Nanobody design against nematode profilin

Target, profilin from Nematoda: MSWNDIISNNLVGSGNVSKAAILGFDGSVWAKSDNFNVSVEEAVAAGKCFTQLDALLGTGLRLEGQKYLVLNADEDRIIGKQGASGFFIYKTSKAVIISIYEQGLQPEMCSKTTGALADYFKSIGY

Starting nanobody (numbered sequentially along the chain, not by an antibody scheme): EVQLVESGGGLVQAGGSLRLSCVASGIIRLIGLNAWYRQPPGNERDWVATIIGSETEYADSVKGRFTVSRDNAKNTLYLQMNSLEPEDTATYYCWDLQGAIWGQGTLVTVSS

Predicted structure:
């Protein structure tokens, strides 16, 4: 299974997501879209974000050098926003899936597509 | 308006074969990640097979017996099921990730 094909065809290729990544909980990059310039430090923080939910609401999360405010965080999903852009991070059994929407895309559709992929990963043991 | 419709289910003897079809209508194109799931009577829905691009993956219980494929020109996903066993009895559903939608299901009953 190609993690990059999942990103290309099923997140970004859906038309609902501008940029995406799949990260291990340690921040290791399983795949990302070419346009998603997440740093090593940012990937580590994002991979571990579900272990620090209370802190995230106060500190936010940095992606591509931009600070996003965390609007909501629970055991399954974290929602962030920066201007007209935002992110969704969904947890699976073994990974986190990050999606970013930019101006012109619908946050609800970004969330729905990302959540469906997370559910699929869980169903196949990831 | 937007539907996935499975067909090809039915009653079959153990050792037999069936081919399931799933046709997408409306704006849904079966070109990304598509999957088959099944729900045995009284049980949860279980993953069966996935196709993405030219790659396929299978649950261990069906590996070597089932083959997922699709025909982009007909907008149709297939599941070829060979060497069927009574444990394969279930309602089979097709699923499209991009649209996040399920089909209505087609019942497969495998008799011993």
């Amino acid at each position: 299974m190609s993690w990059n094909d999942i990103i290309s065809n099923n997140l970004v290729g859906s038309g609902n997501v501008s940029k995406a990544a799949i990260l291990g909980f340690d921040g290791s990059v399983w795949a990302k879209s070419d346009n998603f310039n997440v740093s090593v430090e940012e990937a580590v923080a994002a991979g571990k974000c579900f272990t620090q939910l209370d802190a995230l609401l106060g500190t936010g999360l940095r992606l591509e050098g931009q600070k996003y405010l965390v609007l909501n965080a629970d055991e399954d999903r974290i929602i962030g926003k920066q201007g007209a852009s935002g992110f969704f991070i969904y947890k699976t059994s073994k990974a986190v899936i990050i999606s970013i929407y930019e101006q012109g895309l619908q946050p609800e559709m970004c969330s729905k597509t990302t959540g469906a992929l997370a559910d699929y990963f869980k169903s196949i043991g990831y | 308006e937007v539907q996935l419709v499975e067909s090809g289910g039915g009653l079959v003897q153990a050792g037999g074969s069936l081919r399931l079809s799933c046709v997408a209508s409306g704006i849904i194109r079966l070109i990304g990640l598509n999957a088959w799931y099944r729900q045995p009577p009284g049980n949860e829905r279980d993953w069966v097979a996935t196709i993405i691009g030219s790659e396929t993956e299978y649950a261990d219980s069906v590996k070597g017996r089932f083959t997922v494929s699709r025909d982009n020109a007909k907008n149709t996903l297939y599941l070829q099921m060979n060497s069927l066993e009574p444990e394969d009895t279930a309602t089979y559903y097709c699923w499209d990730l991009q649209g996040a939608i399920w089909g209505q299901g087609t019942l497969v009953t495998v008799s011993s």

All structures and outcomes below are model predictions, plausible but not checked by any measurement.

1. The swap A100P, in the nanobody's CDR3, is predicted to be neutral. Alanine rests against the target's K112, and proline keeps that contact while also reaching A116 on the same helix. The added nonpolar contact brings no evident gain, and the starting sequence remains the working design.

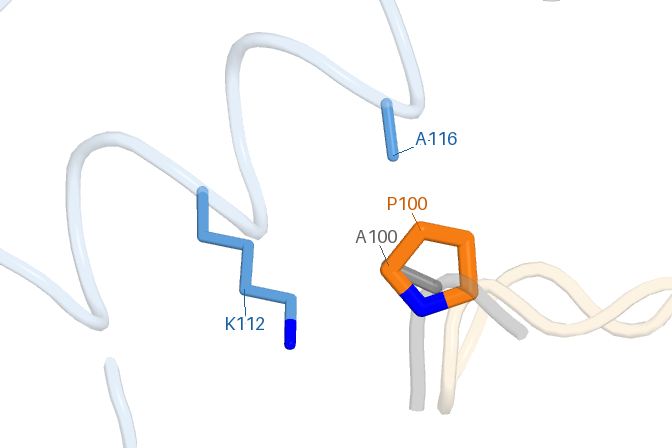
A100P beside target K112 and A116, with the old side chain in gray, the new one in orange and the target's residues in blue, as in all the close-ups. Only one of the repeated predictions is pictured each time, with dashes for its possible hydrogen bonds; the text goes by what most predictions agree on, which may be fewer bonds.

2. With I52F in CDR2 and L97I in CDR3, the modelled interface deteriorates. I52 only grazes the target's I6 and N10, whereas the larger phenylalanine lies against D5, I6 and N9. At position 97, isoleucine keeps leucine's contacts with target N10 and L117 but loses A116. That loss may outweigh the new contacts, or the aromatic ring may fit poorly; the pair does not separate these possibilities. Neither swap is kept.

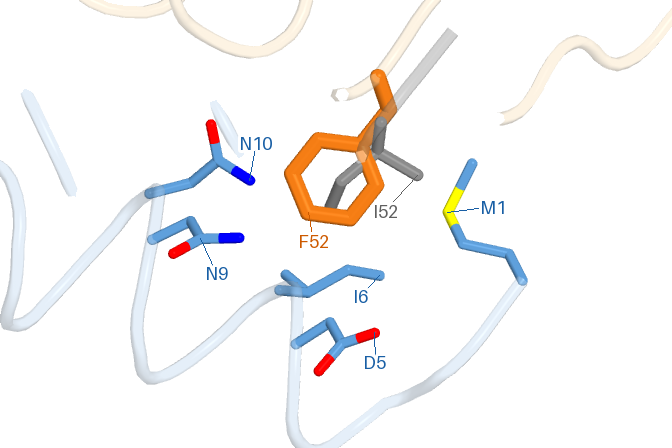
I52F with target M1, D5, I6, N9 and N10.

3. Computed binding goes down sharply with the CDR2 swap E55L. The glutamate sits near the target's D5, an unfavorable pairing of like charges, but it also hydrogen-bonds to the backbone of target M1. Leucine removes both features and merely brushes S2 and D5. The polar link to the target's N-terminus appears to be worth more than relief from the repulsion, and E55 stays.

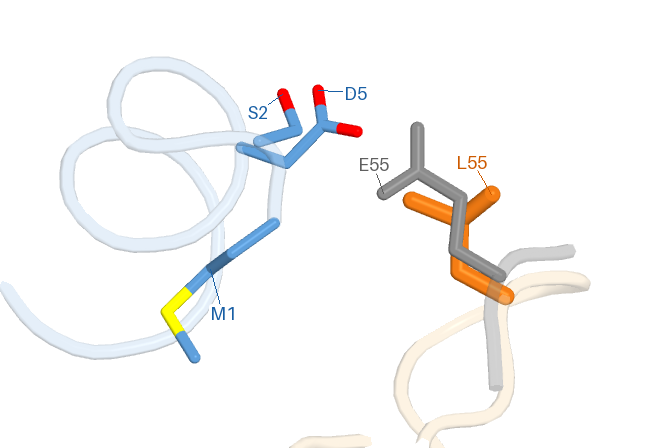
E55L with target M1, S2 and D5.

4. L33I, in CDR1, is predicted to be deleterious. L33 leans on the target's Y120 while its backbone hydrogen-bonds to target N10. Isoleucine touches both residues, but the hydrogen bond is gone. Branching next to the main chain may shift the loop enough to break that bond, so even an isomer of leucine is not an equivalent here. The swap is dropped.

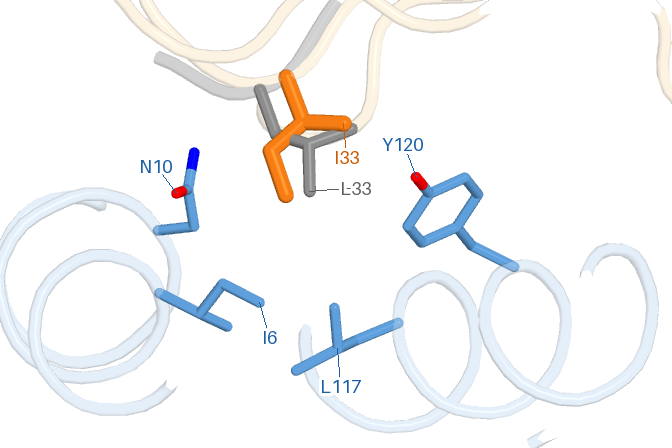
L33I with target I6, N10, L117 and Y120.

5. This candidate combines I52L in CDR2 with Q98R and G99N in CDR3, and the modelled interface improves. L52 settles against the target's M1, D5 and I6, where isoleucine made only glancing contact. Q98 hydrogen-bonds to the backbone of target S14; the longer arginine still lies against S14 but bonds to the backbone of N9 and G13, a natural role for a group with several hydrogen-bond donors. G99 just skims target K112, and N99 has no lasting contact. The nanobody's L33 also gains target I6. Positions 52 and 98 are the likelier contributors, though this candidate cannot divide the credit. All three swaps enter the working design.

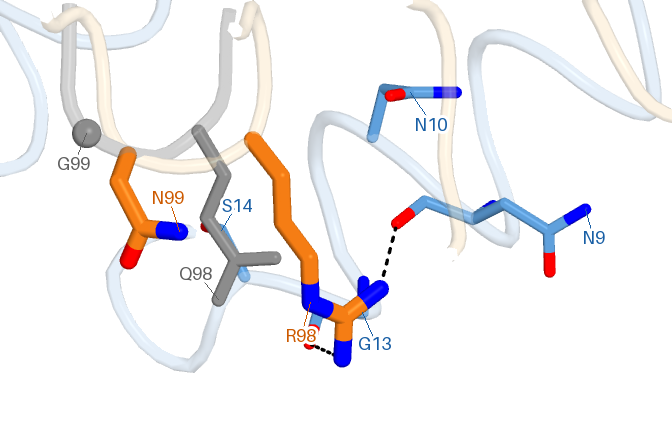
Q98R and G99N with target N9, N10, G13 and S14.

6. The CDR1 swap L33R is predicted to be strongly deleterious. Leucine contacts the target's I6 and Y120 and makes its backbone bond to N10, but with arginine the model finds no reliable placement for the nanobody. A long, charged side chain probably does not suit this largely hydrophobic spot. L33 is retained.

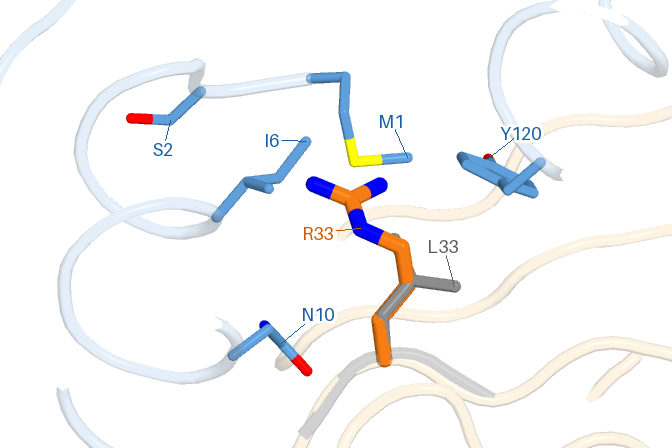
L33R, with the variant overlaid on the earlier design's pose, near target M1, S2, I6, N10 and Y120.

7. Two CDR3 swaps, W95L and A100Q, leave computed binding about level. W95 covers the target's A116 and Y120, while the smaller leucine makes no consistent contact. Q100 keeps alanine's contact with target K112 and adds A116. Elsewhere in the nanobody, L97 gains Y120, L33 loses I6, and R98 no longer rests on S14. Gains and losses may cancel, which hints that the tryptophan is dispensable. The working design is unchanged.

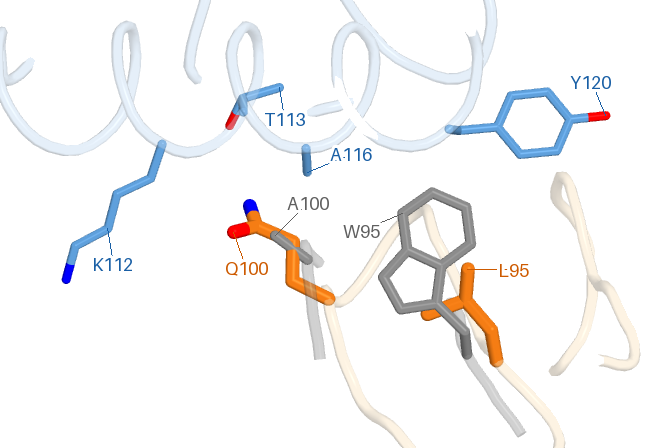
A100Q and W95L with target K112, T113, A116 and Y120.

8. When G32R in CDR1 is paired with L52A in CDR2, the modelled interface deteriorates badly. The nanobody adopts a different pose. G32 had lightly touched the target's N10, and R32 now grazes L71 and N72; A52 meets L69 in place of leucine's M1, D5 and I6. Arginine may be too bulky for the glycine's position, alanine may be too small to hold the original site, or both. Both swaps are discarded.

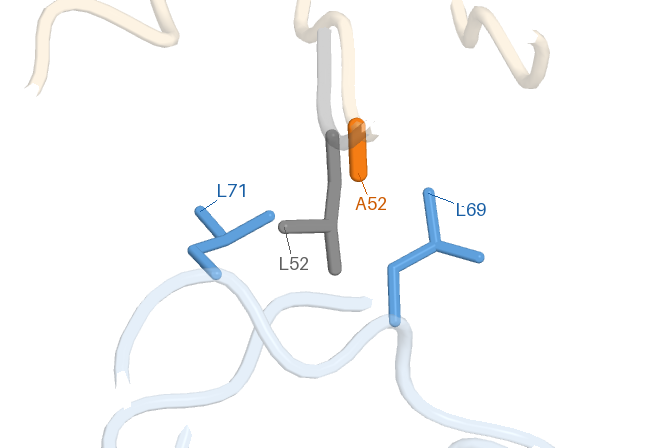
L52A, with the old binder overlaid on the new pose, near target L69 and L71.

9. T50V, in CDR2, sends computed binding steeply down. T50 contacts the target's M1 and Y120 and hydrogen-bonds to Y120. Valine is nearly the same shape, but has a methyl in place of the hydroxyl, and the model cannot settle on a pose for the variant. The hydroxyl's bond therefore looks important, and threonine stays.

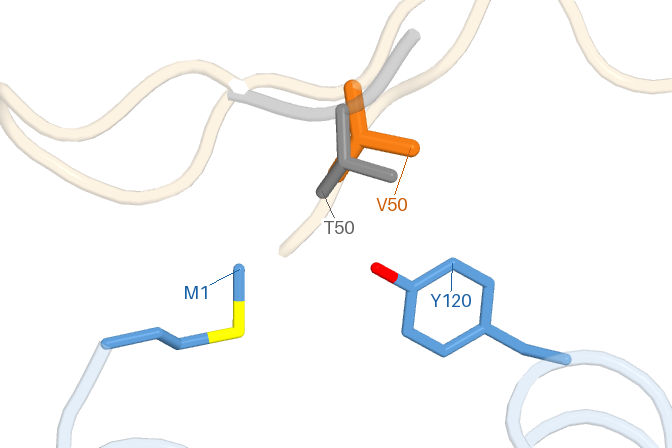
T50V with target M1 and Y120.

10. W95M in CDR3 is predicted to be beneficial. Methionine gives up tryptophan's contacts with the target's A116 and Y120, apart from a faint touch on A116. The gains lie elsewhere in the nanobody: the backbone of I31 bonds to target N9, L33 rests against N10, and framework W47 reaches Y120, although L97 loses N10 and A116. A slimmer, flexible side chain may let the surrounding residues seat better. Leucine at 95 showed no such gain, but it came with a second swap. M95 joins the working design.

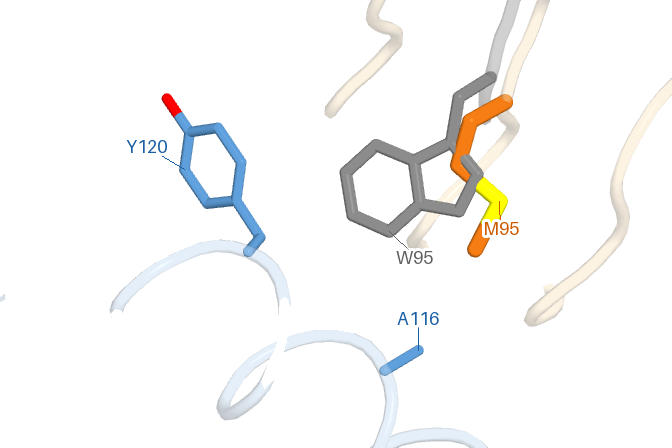
W95M with target A116 and Y120.

11. I31P and L33M in CDR1, together with R98F in CDR3, make the modelled interface deteriorate severely. Proline has no backbone NH, and P31 loses the backbone bond that I31 makes to the target's N9. M33 keeps target I6, N10 and Y120 and trades M1 for L117, but lacks leucine's backbone bond to N10. F98 lies along target N9, N10, G13 and S14, yet of arginine's bonds to N9, N10, G13 and T113 it keeps only the one from its backbone to T113. Nonpolar contact seems a poor substitute for so much hydrogen bonding, though no single swap can be blamed. None is carried forward.

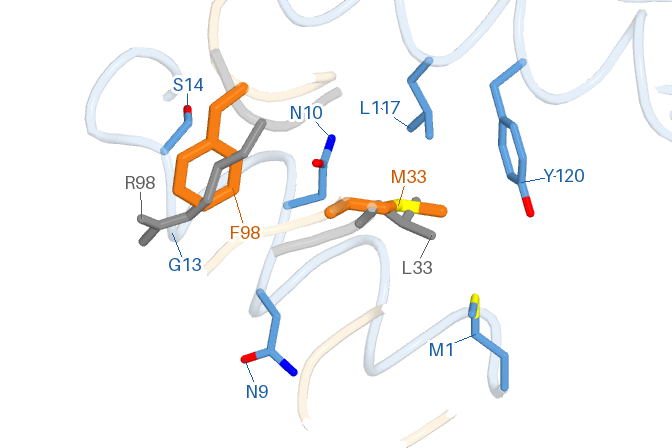
R98F and L33M with target M1, N9, N10, G13, S14, L117 and Y120.

12. Computed binding goes down with L52I, which restores the starting residue at this CDR2 position. Both side chains contact the target's D5 and I6, but only leucine extends to N9. Branching farther from the backbone appears to fit this helix surface better. Because the swap is made alone, it supports leucine directly, and L52 is kept.

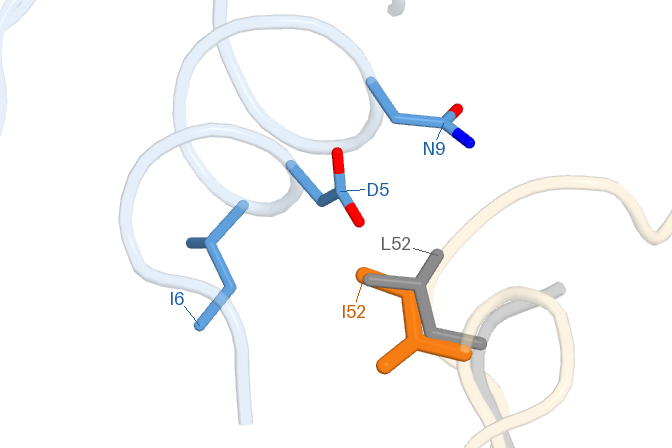
L52I with target D5, I6 and N9.

13. The next candidate carries I31T in CDR1 and L97F in CDR3, and the modelled interface improves. T31 loses isoleucine's backbone bond to the target's N9 and only brushes that residue. L97 contacts target L117 and Y120, whereas F97 spans A116 and Y120, a small methyl group and an aromatic ring that both suit a flat, hydrophobic partner. The nanobody's R98 also gains a hydrogen bond to N9 and another, through its own backbone, to N16. The gain belongs to the pair, and both swaps enter the working design.

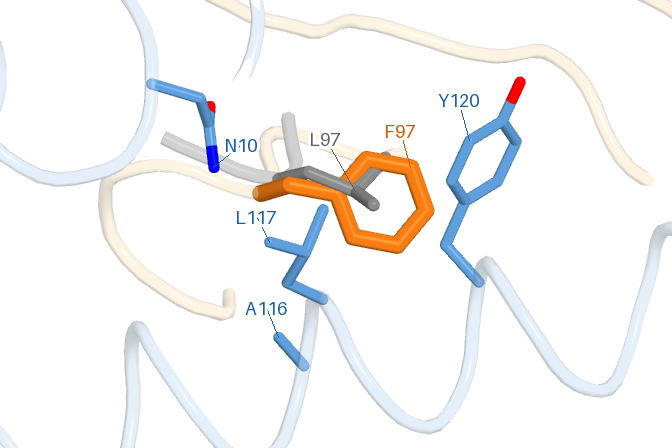
L97F with target N10, A116, L117 and Y120.

14. L52P and E55V in CDR2, with A100N in CDR3, are predicted to be highly deleterious. The model gives no dependable pose, so only the earlier contacts can be described. L52 lies against the target's M1, D5, I6 and N9; E55 touches M1 and bonds to the backbone of S2; A100 rests on K112. Proline may distort CDR2, and valine cannot make glutamate's bond. Earlier candidates make these two the likelier causes, since position 100 has accepted other residues. All three are dropped.

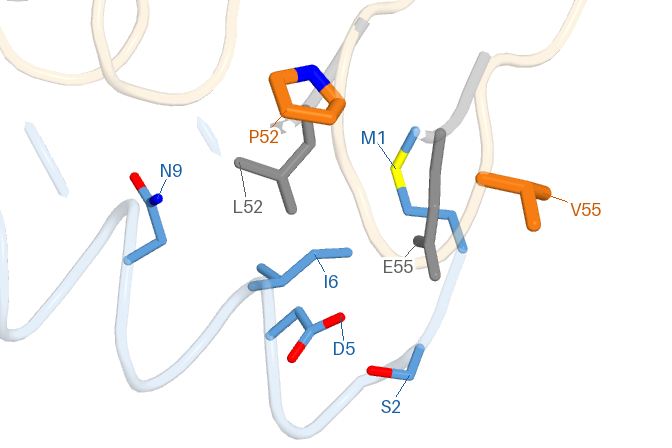
L52P and E55V, with the variant overlaid on the earlier design's pose, near target M1, S2, D5, I6 and N9.

15. With L33K in CDR1, computed binding goes down drastically. Leucine here contacts the target's M1, N10 and Y120 and keeps its backbone bond to N10. Lysine, like arginine before it, leaves the nanobody without a trustworthy pose, reinforcing the inference that this position cannot house a positive charge. The working design keeps L33.

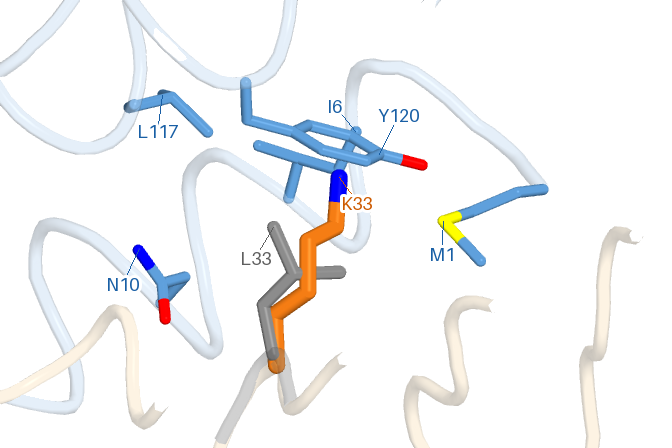
L33K, with the variant overlaid on the earlier design's pose, near target M1, I6, N10, L117 and Y120.

16. The CDR2 swap T50V is tried on the current working design, and the modelled interface again deteriorates sharply. This time there is a pose to inspect: valine preserves threonine's contacts with the target's M1 and Y120, and lacks only the hydrogen bond to Y120. That points more firmly to the hydroxyl as the feature that matters. The swap is not adopted.

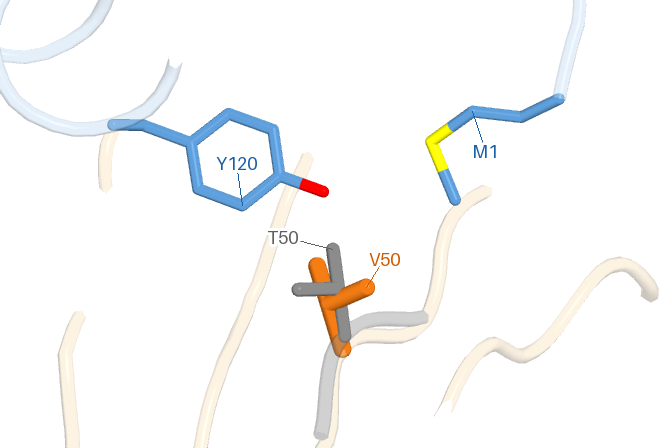
T50V with target M1 and Y120.

17. M95W and F97L return two CDR3 positions to their starting residues, and the combination is predicted to be strongly deleterious. W95 regains the target's A116 and Y120, where methionine only grazes A116. L97 touches N10, T113, A116 and L117 but loses phenylalanine's Y120. Meanwhile the nanobody's L33 and T50 lose target M1, and W47 loses Y120. Although the swapped residues touch more of the target, their bulk may be distributed in a way that unseats the rest of the interface. Neither is kept.

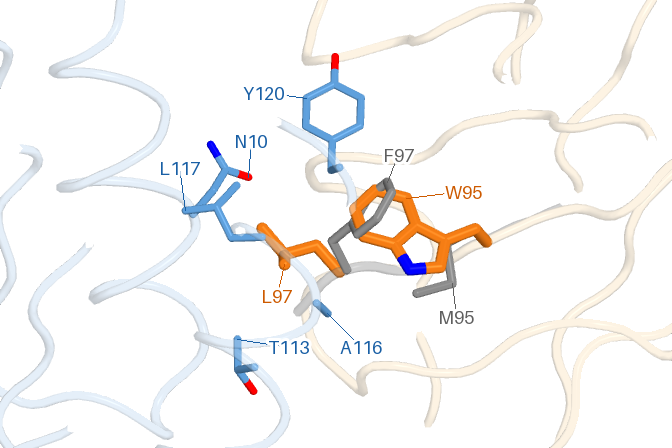
F97L and M95W with target N10, T113, A116, L117 and Y120.

The best design overall is candidate 13, which carries I31T, I52L, W95M, L97F, Q98R and G99N. Its computed binding is far above that of the starting nanobody, and the model is confident in its interface.

Final sequence: EVQLVESGGGLVQAGGSLRLSCVASGIIRLTGLNAWYRQPPGNERDWVATILGSETEYADSVKGRFTVSRDNAKNTLYLQMNSLEPEDTATYYCMDFRNAIWGQGTLVTVSS

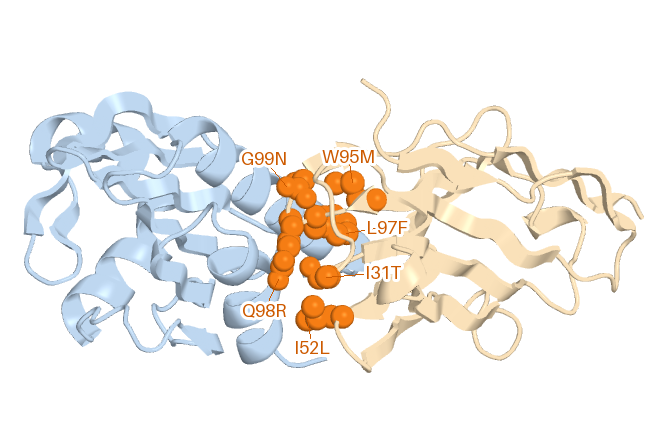
The whole final complex, with the target in pale blue, the nanobody in pale orange and the side chains that differ from the start as orange spheres.

The predictions favor a binder that surrounds the target's Y120 with hydrophobic side chains and a well-placed hydroxyl. On this nanobody, that means leucine at 33, which also makes a backbone bond to target N10, and threonine at 50, along with W47 and F97. At 95, flexible methionine is preferred to tryptophan. Framework Y37 and W47 extend the interface to target S123 and I124, though neither is varied here.

Along the target's N-terminal stretch, the predictions favor leucine at nanobody position 52, against M1, D5, I6 and N9, and hydrogen-bonding side chains toward the exposed backbone of M1 and S2. These come from E55, despite the nearby D5, and from the untested E57. R98 supplies a web of hydrogen bonds around target N9 to N16, although it is only ever changed alongside other swaps. Nanobody position 100, beside target K112, appears tolerant.

The swaps to avoid, by these predictions, are a positive charge at 33, isoleucine in place of leucine at 33 or 52, and a nonpolar residue that removes the hydrogen bond at 50 or 55.